The surface this nanobody covers is made of helices and a neighbouring strand on a RelE/ParE family toxin, part of a type II toxin-antitoxin system from Chitinophagaceae. All structures and outcomes here come from computation, with none measured by experiment.

Target sequence: MEKEIVWTKQAEADFWDIVTYLKECWPPEVLTRFEKALLVKTQLLQKQPSIGFKSHKHSRFRKTFVTKYYAIIYTVKKEQLVILRVVHVRMK

Starting nanobody: QVQLVESGGGLVQAGGSLRLSCAASGRTFILYAMGWFRQAPGKEREIVGAINLGNGKTYYADSVRGRVTISRDYAQNTVYLQMNSLKPEDTAVYYCAALSIFRTRRLEDEDLYAYWGQGTQVTVSS

Predicted complex (target, then binder):
């Protein structure tokens, strides 16, 4: 039973902001890697929604990496997986 | 924004073959899957098949009974529908459609397809 993937308007805006940044500031290969990684991750989340780590601050939210620089914040409902944000991840 | 343009339709004899093409342009990197639908006169539109653009998995409707193949040209953002052993009941307008990454569930879920082409007529004569 695969859940419906739904993006909030904020998550869509996050995505476009990242695409714009990567397109303006990095070689085309960086954008391509992000796009491919995002597609692969959303397909995986559709089948295995529990692979992300739970947030300490918001127990209903999960976080999973798209690349080492970006992550998806999402929540899992009965019939839907809702992507709430796409965020830049600080490297340590 | 994404545009889809079908081509390859036309008149073909029963038993023959035809290959339809769907060229995607614009912001195609947001596409999760592409599919083919058809609508015969007086009938509701139905899925023919679809392909997941990330892993290449395909779905085919039972109505085409292994007579069709969907493939993709990664370099040209083009999806093909190869139809073989055509029958007069395959006569329809064939539409290309695409699922975006922003809303998706199953490839056969017509309601979730966000982008549609204008259609191409396929006529199979007896």
């Amino acid at each position: 039973m695969e859940k419906e993937i739904v993006w909030t308007k904020q998550a869509e805006a996050d995505f476009w902001d990242i695409v714009t940044y990567l397109k303006e500031c990095w070689p085309p290969e960086v954008l391509t890697r992000f796009e491919k990684a995002l597609l692969v991750k959303t397909q995986l989340l559709q089948k295995q929604p529990s692979i992300g780590f739970k947030s300490h601050k918001h127990s209903r939210f999960r976080k999973t990496f798209v690349t080492k620089y970006y992550a998806i914040i999402y929540t899992v409902k009965k019939e839907q997986l809702v992507i709430l944000r796409v965020v830049h991840v600080r490297m340590k | 924004q994404v545009q889809l343009v079908e081509s390859g339709g036309g008149l073909v004899q029963a038993g023959g073959s035809l290959r339809l093409s769907c060229a995607a342009s614009g912001r195609t990197f947001i596409l999760y899957a592409m599919g083919w639908f058809r609508q015969a006169p007086g009938k509701e539109r139905e899925i023919v098949g679809a392909i997941n653009l990330g892993n290449g998995k395909t779905y085919y409707a039972d109505s085409v009974r292994g007579r069709v193949t969907i493939s993709r040209d990664y370099a040209q953002n083009t999806v093909y529908l190869q139809m073989n052993s055509l029958k007069p009941e395959d006569t329809a307008v064939y539409y290309c459609a695409a699922l975006s990454i922003f809303r998706t569930r199953r490839l056969e879920d017509e309601d979730l397809y966000a982008y549609w082409g204008q259609g191409t007529q396929v006529t199979v004569s007896s």

Residues are numbered sequentially along each chain, without an antibody numbering scheme. Each edit is made in the binder and judged against the current lead, initially the starting nanobody.

Problem: What does Arg105Gly do in CDR3?

Solution: The variant is predicted to bind far better and becomes the current lead. Arginine made a salt bridge with target Glu4 and a backbone hydrogen bond to Gln46; glycine only grazes these two, Glu2 and Lys3. Elsewhere, binder Tyr32 gains packing on Thr42, Thr104 a hydrogen bond to Gln46, and Leu112 packing on Glu4. Shedding the side chain may let the loop settle, outweighing the lost salt bridge.

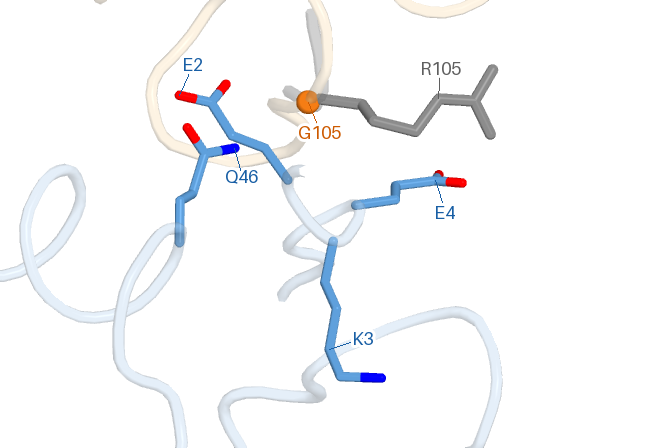
Arg105Gly beside target Glu2, Lys3, Glu4 and Gln46, with the old side chain gray, the new one orange and target residues blue. These views use one predicted model apiece and draw its polar contacts as dashes; the description keeps to bonds found in a majority of the models.

Problem: How does Phe102Met fare in the same loop?

Solution: It underperforms badly in silico. Phenylalanine pairs its backbone with target Trp7 and lies against Trp7, Glu12, Phe15 and Trp16. With methionine, no reliable complex emerges, suggesting that a flexible chain cannot replace the ring among these aromatics.

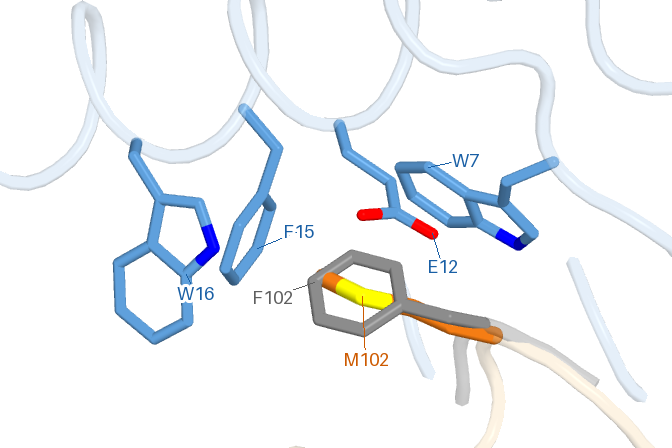
Phe102Met with target Trp7, Glu12, Phe15 and Trp16.

Problem: What follows from Phe29Val in CDR1?

Solution: This is a better predicted binder, and the edit is kept. Phenylalanine touched target Phe15, Trp16, Val19 and Glu35, while valine reaches only Trp16. However, binder Thr28 now meets Trp16, and Ile30 adds Glu35 and Leu38. The smaller residue seems to let its neighbours approach the helices.

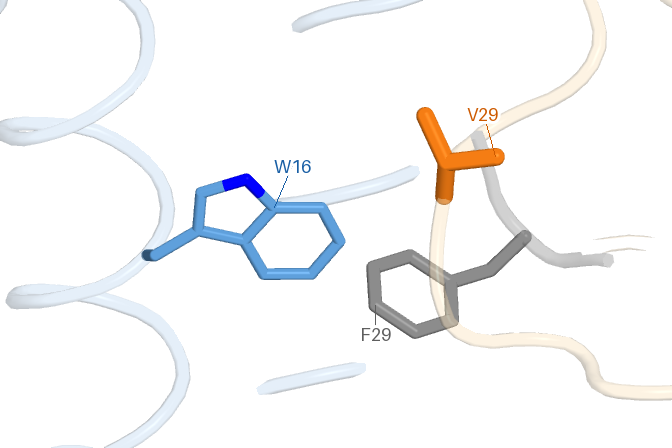
Phe29Val near target Trp16, with the old binder laid onto the new pose.

Problem: What is the effect of Phe102His?

Solution: The variant is predicted to bind much worse. No dependable pose replaces phenylalanine's fit against target Trp7, Phe15 and Trp16. Histidine is aromatic too, but is probably too small and polar for this patch.

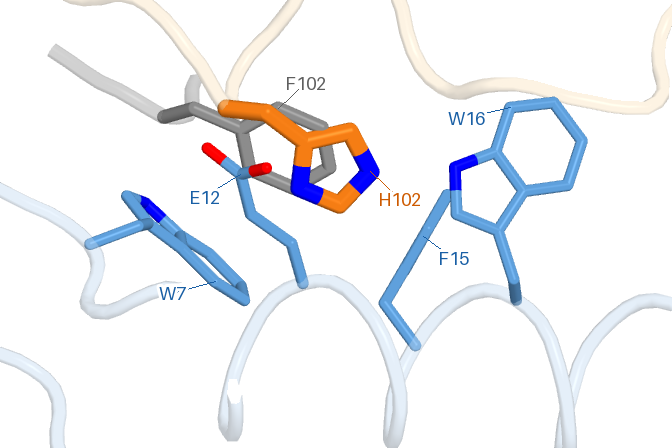
Phe102His amid target Trp7, Glu12, Phe15 and Trp16.

Problem: How does Arg106Gly in CDR3 compare with the current lead?

Solution: It is a poorer predicted binder and is dropped. Both residues merely brush target Glu2, and binder Thr28 loses its contact with Trp16. The contacts explain little, though arginine's charge may suit the acidic surroundings.

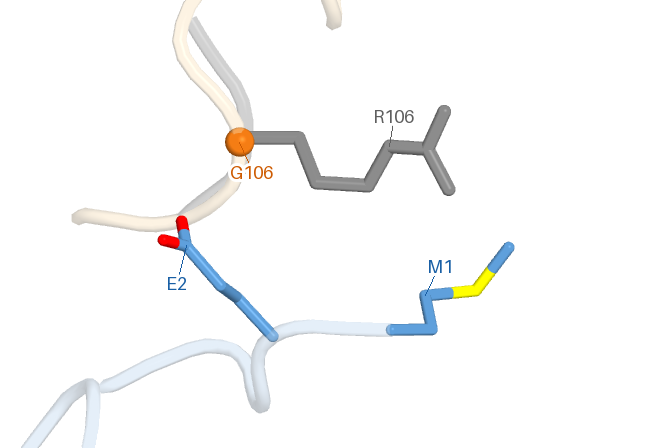
Arg106Gly next to target Met1 and Glu2.

Problem: What happens with Gly105Tyr?

Solution: The variant underperforms in silico by a wide margin. Glycine sits lightly against target Glu2, Lys3, Glu4 and Gln46, whereas tyrosine yields no trustworthy pose. A rigid ring may crowd the loop here.

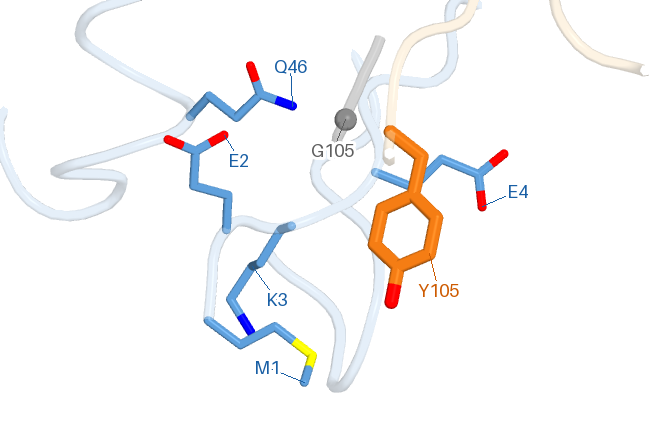
Gly105Tyr with target Met1, Glu2, Lys3, Glu4 and Gln46.

Problem: Where does Phe102Leu leave the design?

Solution: It becomes a far poorer predicted binder. The model cannot place it with confidence, although leucine is hydrophobic. Phenylalanine's broad, flat face against target Trp7, Phe15 and Trp16 appears to matter as well.

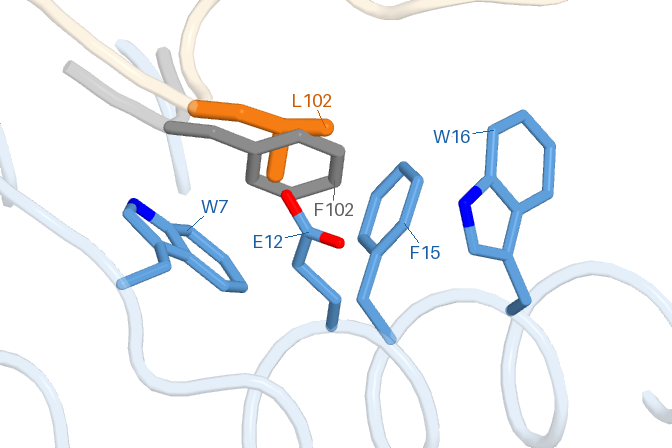
Phe102Leu among target Trp7, Glu12, Phe15 and Trp16.

Problem: What comes of Leu112Phe, further along CDR3?

Solution: The variant is predicted to bind worse, so leucine stays. Either residue rests on target Glu4, but CDR1 rearranges. Binder Arg27 gains Trp16 and Val29 gains Phe15 and Glu35, while Thr28 loses Trp16 and Ile30 loses Glu35 and Leu38. The ring may shift the binder without adding a useful contact of its own.

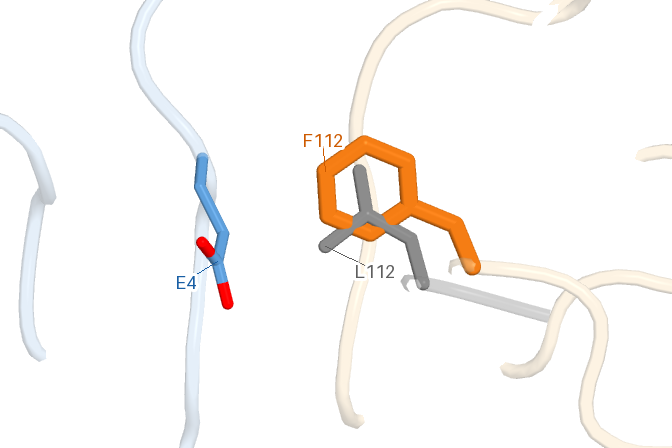
Leu112Phe beside target Glu4.

Problem: How does CDR3 respond to Thr104Phe?

Solution: Predicted binding is about the same, and the current lead stands. Backbone pairing with target Ile5 survives, while threonine's hydrogen bond to Gln46 gives way to packing on Ile5, Thr42 and Gln46. Binder Arg27 and Ile101 gain contacts with Trp16 and Leu39 respectively, but Thr28 loses Trp16 and Tyr32 loses Thr42. These exchanges seem to cancel.

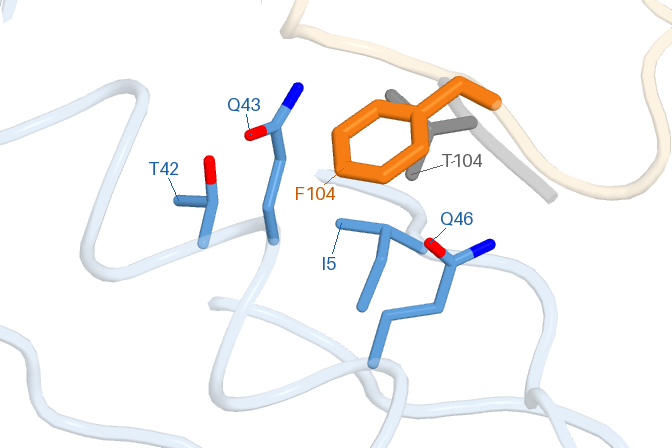
Thr104Phe with target Ile5, Thr42, Gln43 and Gln46.

Problem: What does Ile30Gly do in CDR1?

Solution: It outperforms the current lead in silico and is carried forward. Isoleucine lay against target Phe15, Glu35, Leu38 and Leu39; glycine instead makes a backbone hydrogen bond to Glu35. Binder Val29 moves onto Phe15 and Glu35, both it and Thr28 leave Trp16, and Asn55 gains a hydrogen bond to Gln43. Glycine probably lets the main chain come closer to the helix.

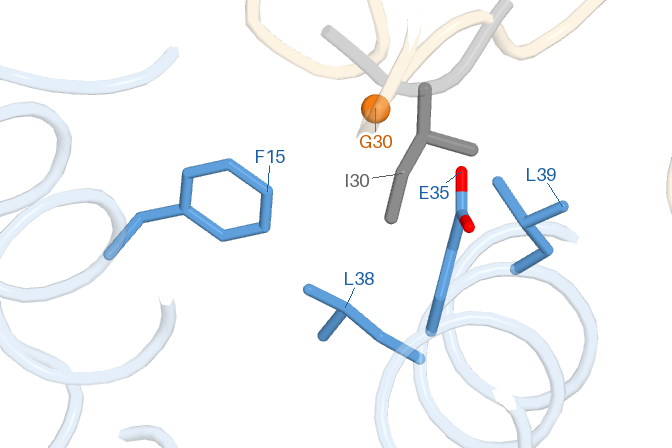
Ile30Gly near target Phe15, Glu35, Leu38 and Leu39.

Problem: What is the result of Phe102Asp?

Solution: This variant is predicted to bind far worse, with no credible pose. Aspartate would take phenylalanine's ring away from the target's aromatics and put a negative charge near Glu12, both likely to be costly.

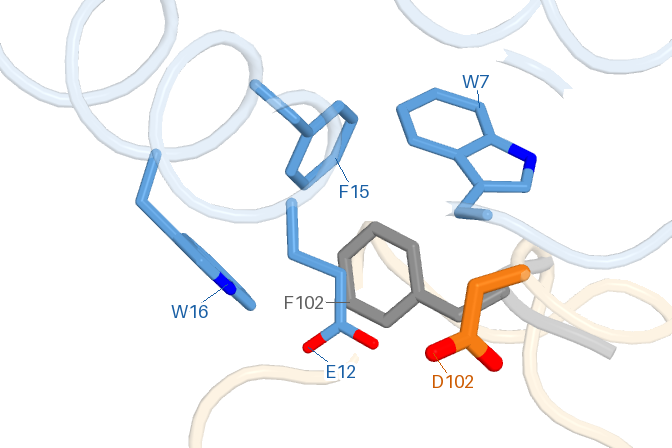
Phe102Asp with target Trp7, Glu12, Phe15 and Trp16, the variant laid onto the earlier design's pose.

Problem: How does Gly105Asp turn out?

Solution: It is a much poorer predicted binder. In the current lead, glycine's backbone hydrogen bonds to target Gln46; with aspartate the complex is uncertain. Repulsion from Glu4 could contribute, but arginine and tyrosine also trail glycine, which points to limited room or a need for backbone flexibility.

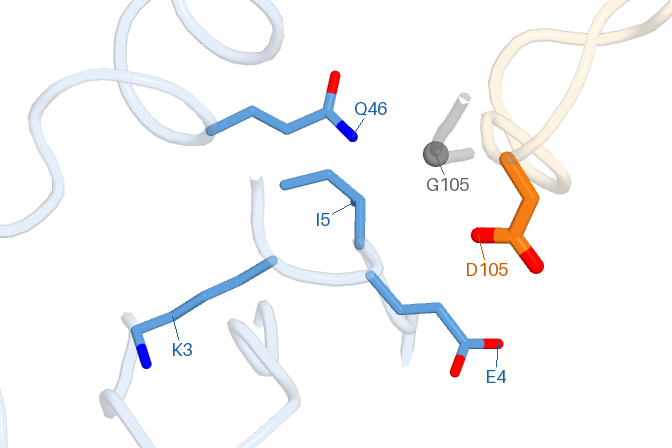
Gly105Asp beside target Lys3, Glu4, Ile5 and Gln46.

Problem: What about Thr28Ile in CDR1?

Solution: The variant roughly ties with the current lead in silico and is not kept. Both side chains only skim target Glu35, so the added hydrophobic surface probably has little to cover.

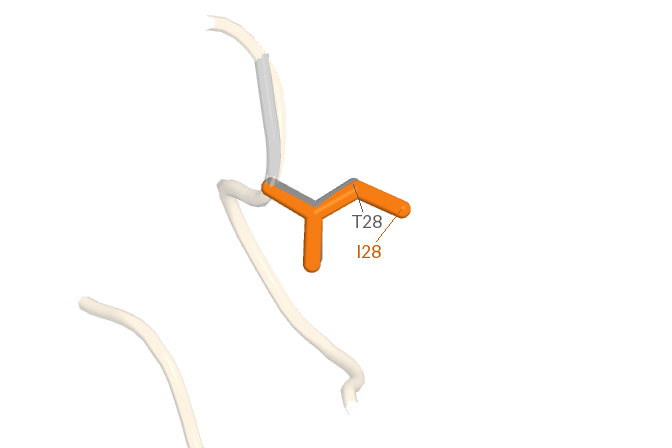
Thr28Ile, with no target residue close enough to be drawn.

Problem: How does the design take Phe102Ala?

Solution: It underperforms heavily in silico and has no convincing pose. Alanine could in principle keep the backbone pairing with target Trp7, but a methyl group cannot span Trp7, Glu12, Phe15 and Trp16 as the ring does.

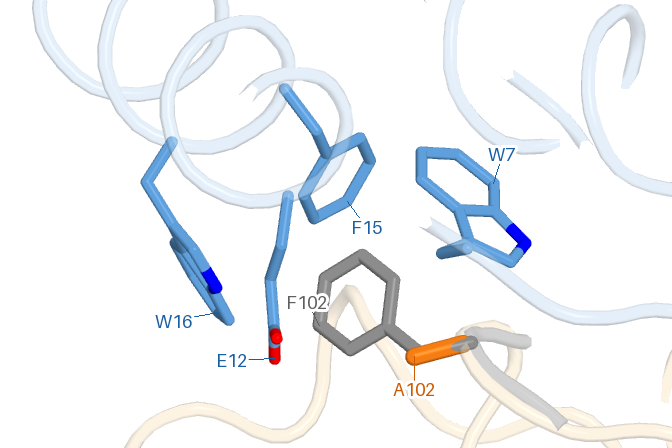
Phe102Ala against target Trp7, Glu12, Phe15 and Trp16.

Problem: What does Asn55Asp do in CDR2?

Solution: Predicted binding is essentially unchanged, and asparagine remains. Both residues hydrogen bond to target Gln43, whose amide can partner a neutral or a charged oxygen.

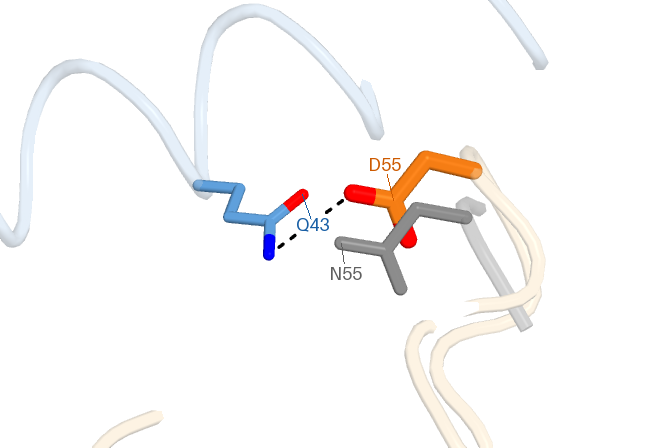
Asn55Asp next to target Gln43.

Problem: How does Tyr32Phe perform in CDR1?

Solution: It is a comparable predicted binder and is not adopted. Tyrosine packs against target Leu39, Thr42 and Gln43 and hydrogen bonds to Gln46. Phenylalanine loses that bond and the Leu39 contact but rests on Thr42, Gln43 and Gln46, so the hydroxyl appears dispensable.

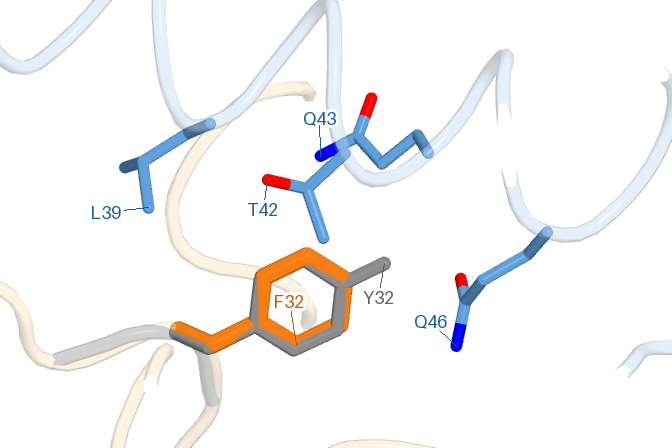
Tyr32Phe with target Leu39, Thr42, Gln43 and Gln46.

The best design overall carries Phe29Val/Ile30Gly/Arg105Gly. It has a confidently modelled interface and is predicted to bind far better than the starting nanobody.

Final sequence: QVQLVESGGGLVQAGGSLRLSCAASGRTVGLYAMGWFRQAPGKEREIVGAINLGNGKTYYADSVRGRVTISRDYAQNTVYLQMNSLKPEDTAVYYCAALSIFRTGRLEDEDLYAYWGQGTQVTVSS

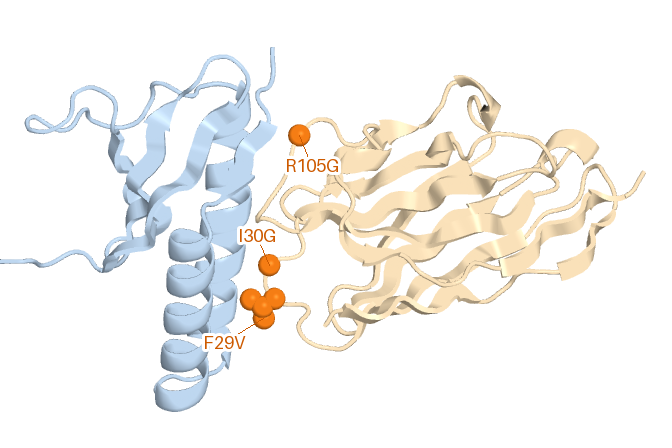
The final complex, with the target pale blue, the binder pale orange and side chains that differ from the start as orange spheres.

Against this target, the predictions favor phenylalanine at binder position 102, set among target Trp7, Phe15 and Trp16. Methionine, histidine, leucine, aspartate and alanine are all to be avoided there. Around it, the backbones of binder residues 101, 102 and 104 hydrogen bond to the target strand at Trp7 and Ile5, and Ile101 covers Trp7, Leu38 and Leu39.

The predictions also favor less bulk at three binder positions: valine at 29 against target Phe15, Val19 and Glu35, and glycine at 30 and 105, whose backbones bond to Glu35 and Gln46. Tyrosine and aspartate at 105 are strongly disfavored. Trimming does not help everywhere, since arginine is preferred to glycine at 106, while at 112 leucine is preferred to phenylalanine.

There is more freedom elsewhere in the binder. In the models, either tyrosine or phenylalanine at 32 covers target Thr42 and Gln43, asparagine or aspartate at 55 bonds to Gln43, and positions 28 and 104 accept the larger hydrophobic residues tried without a clear gain.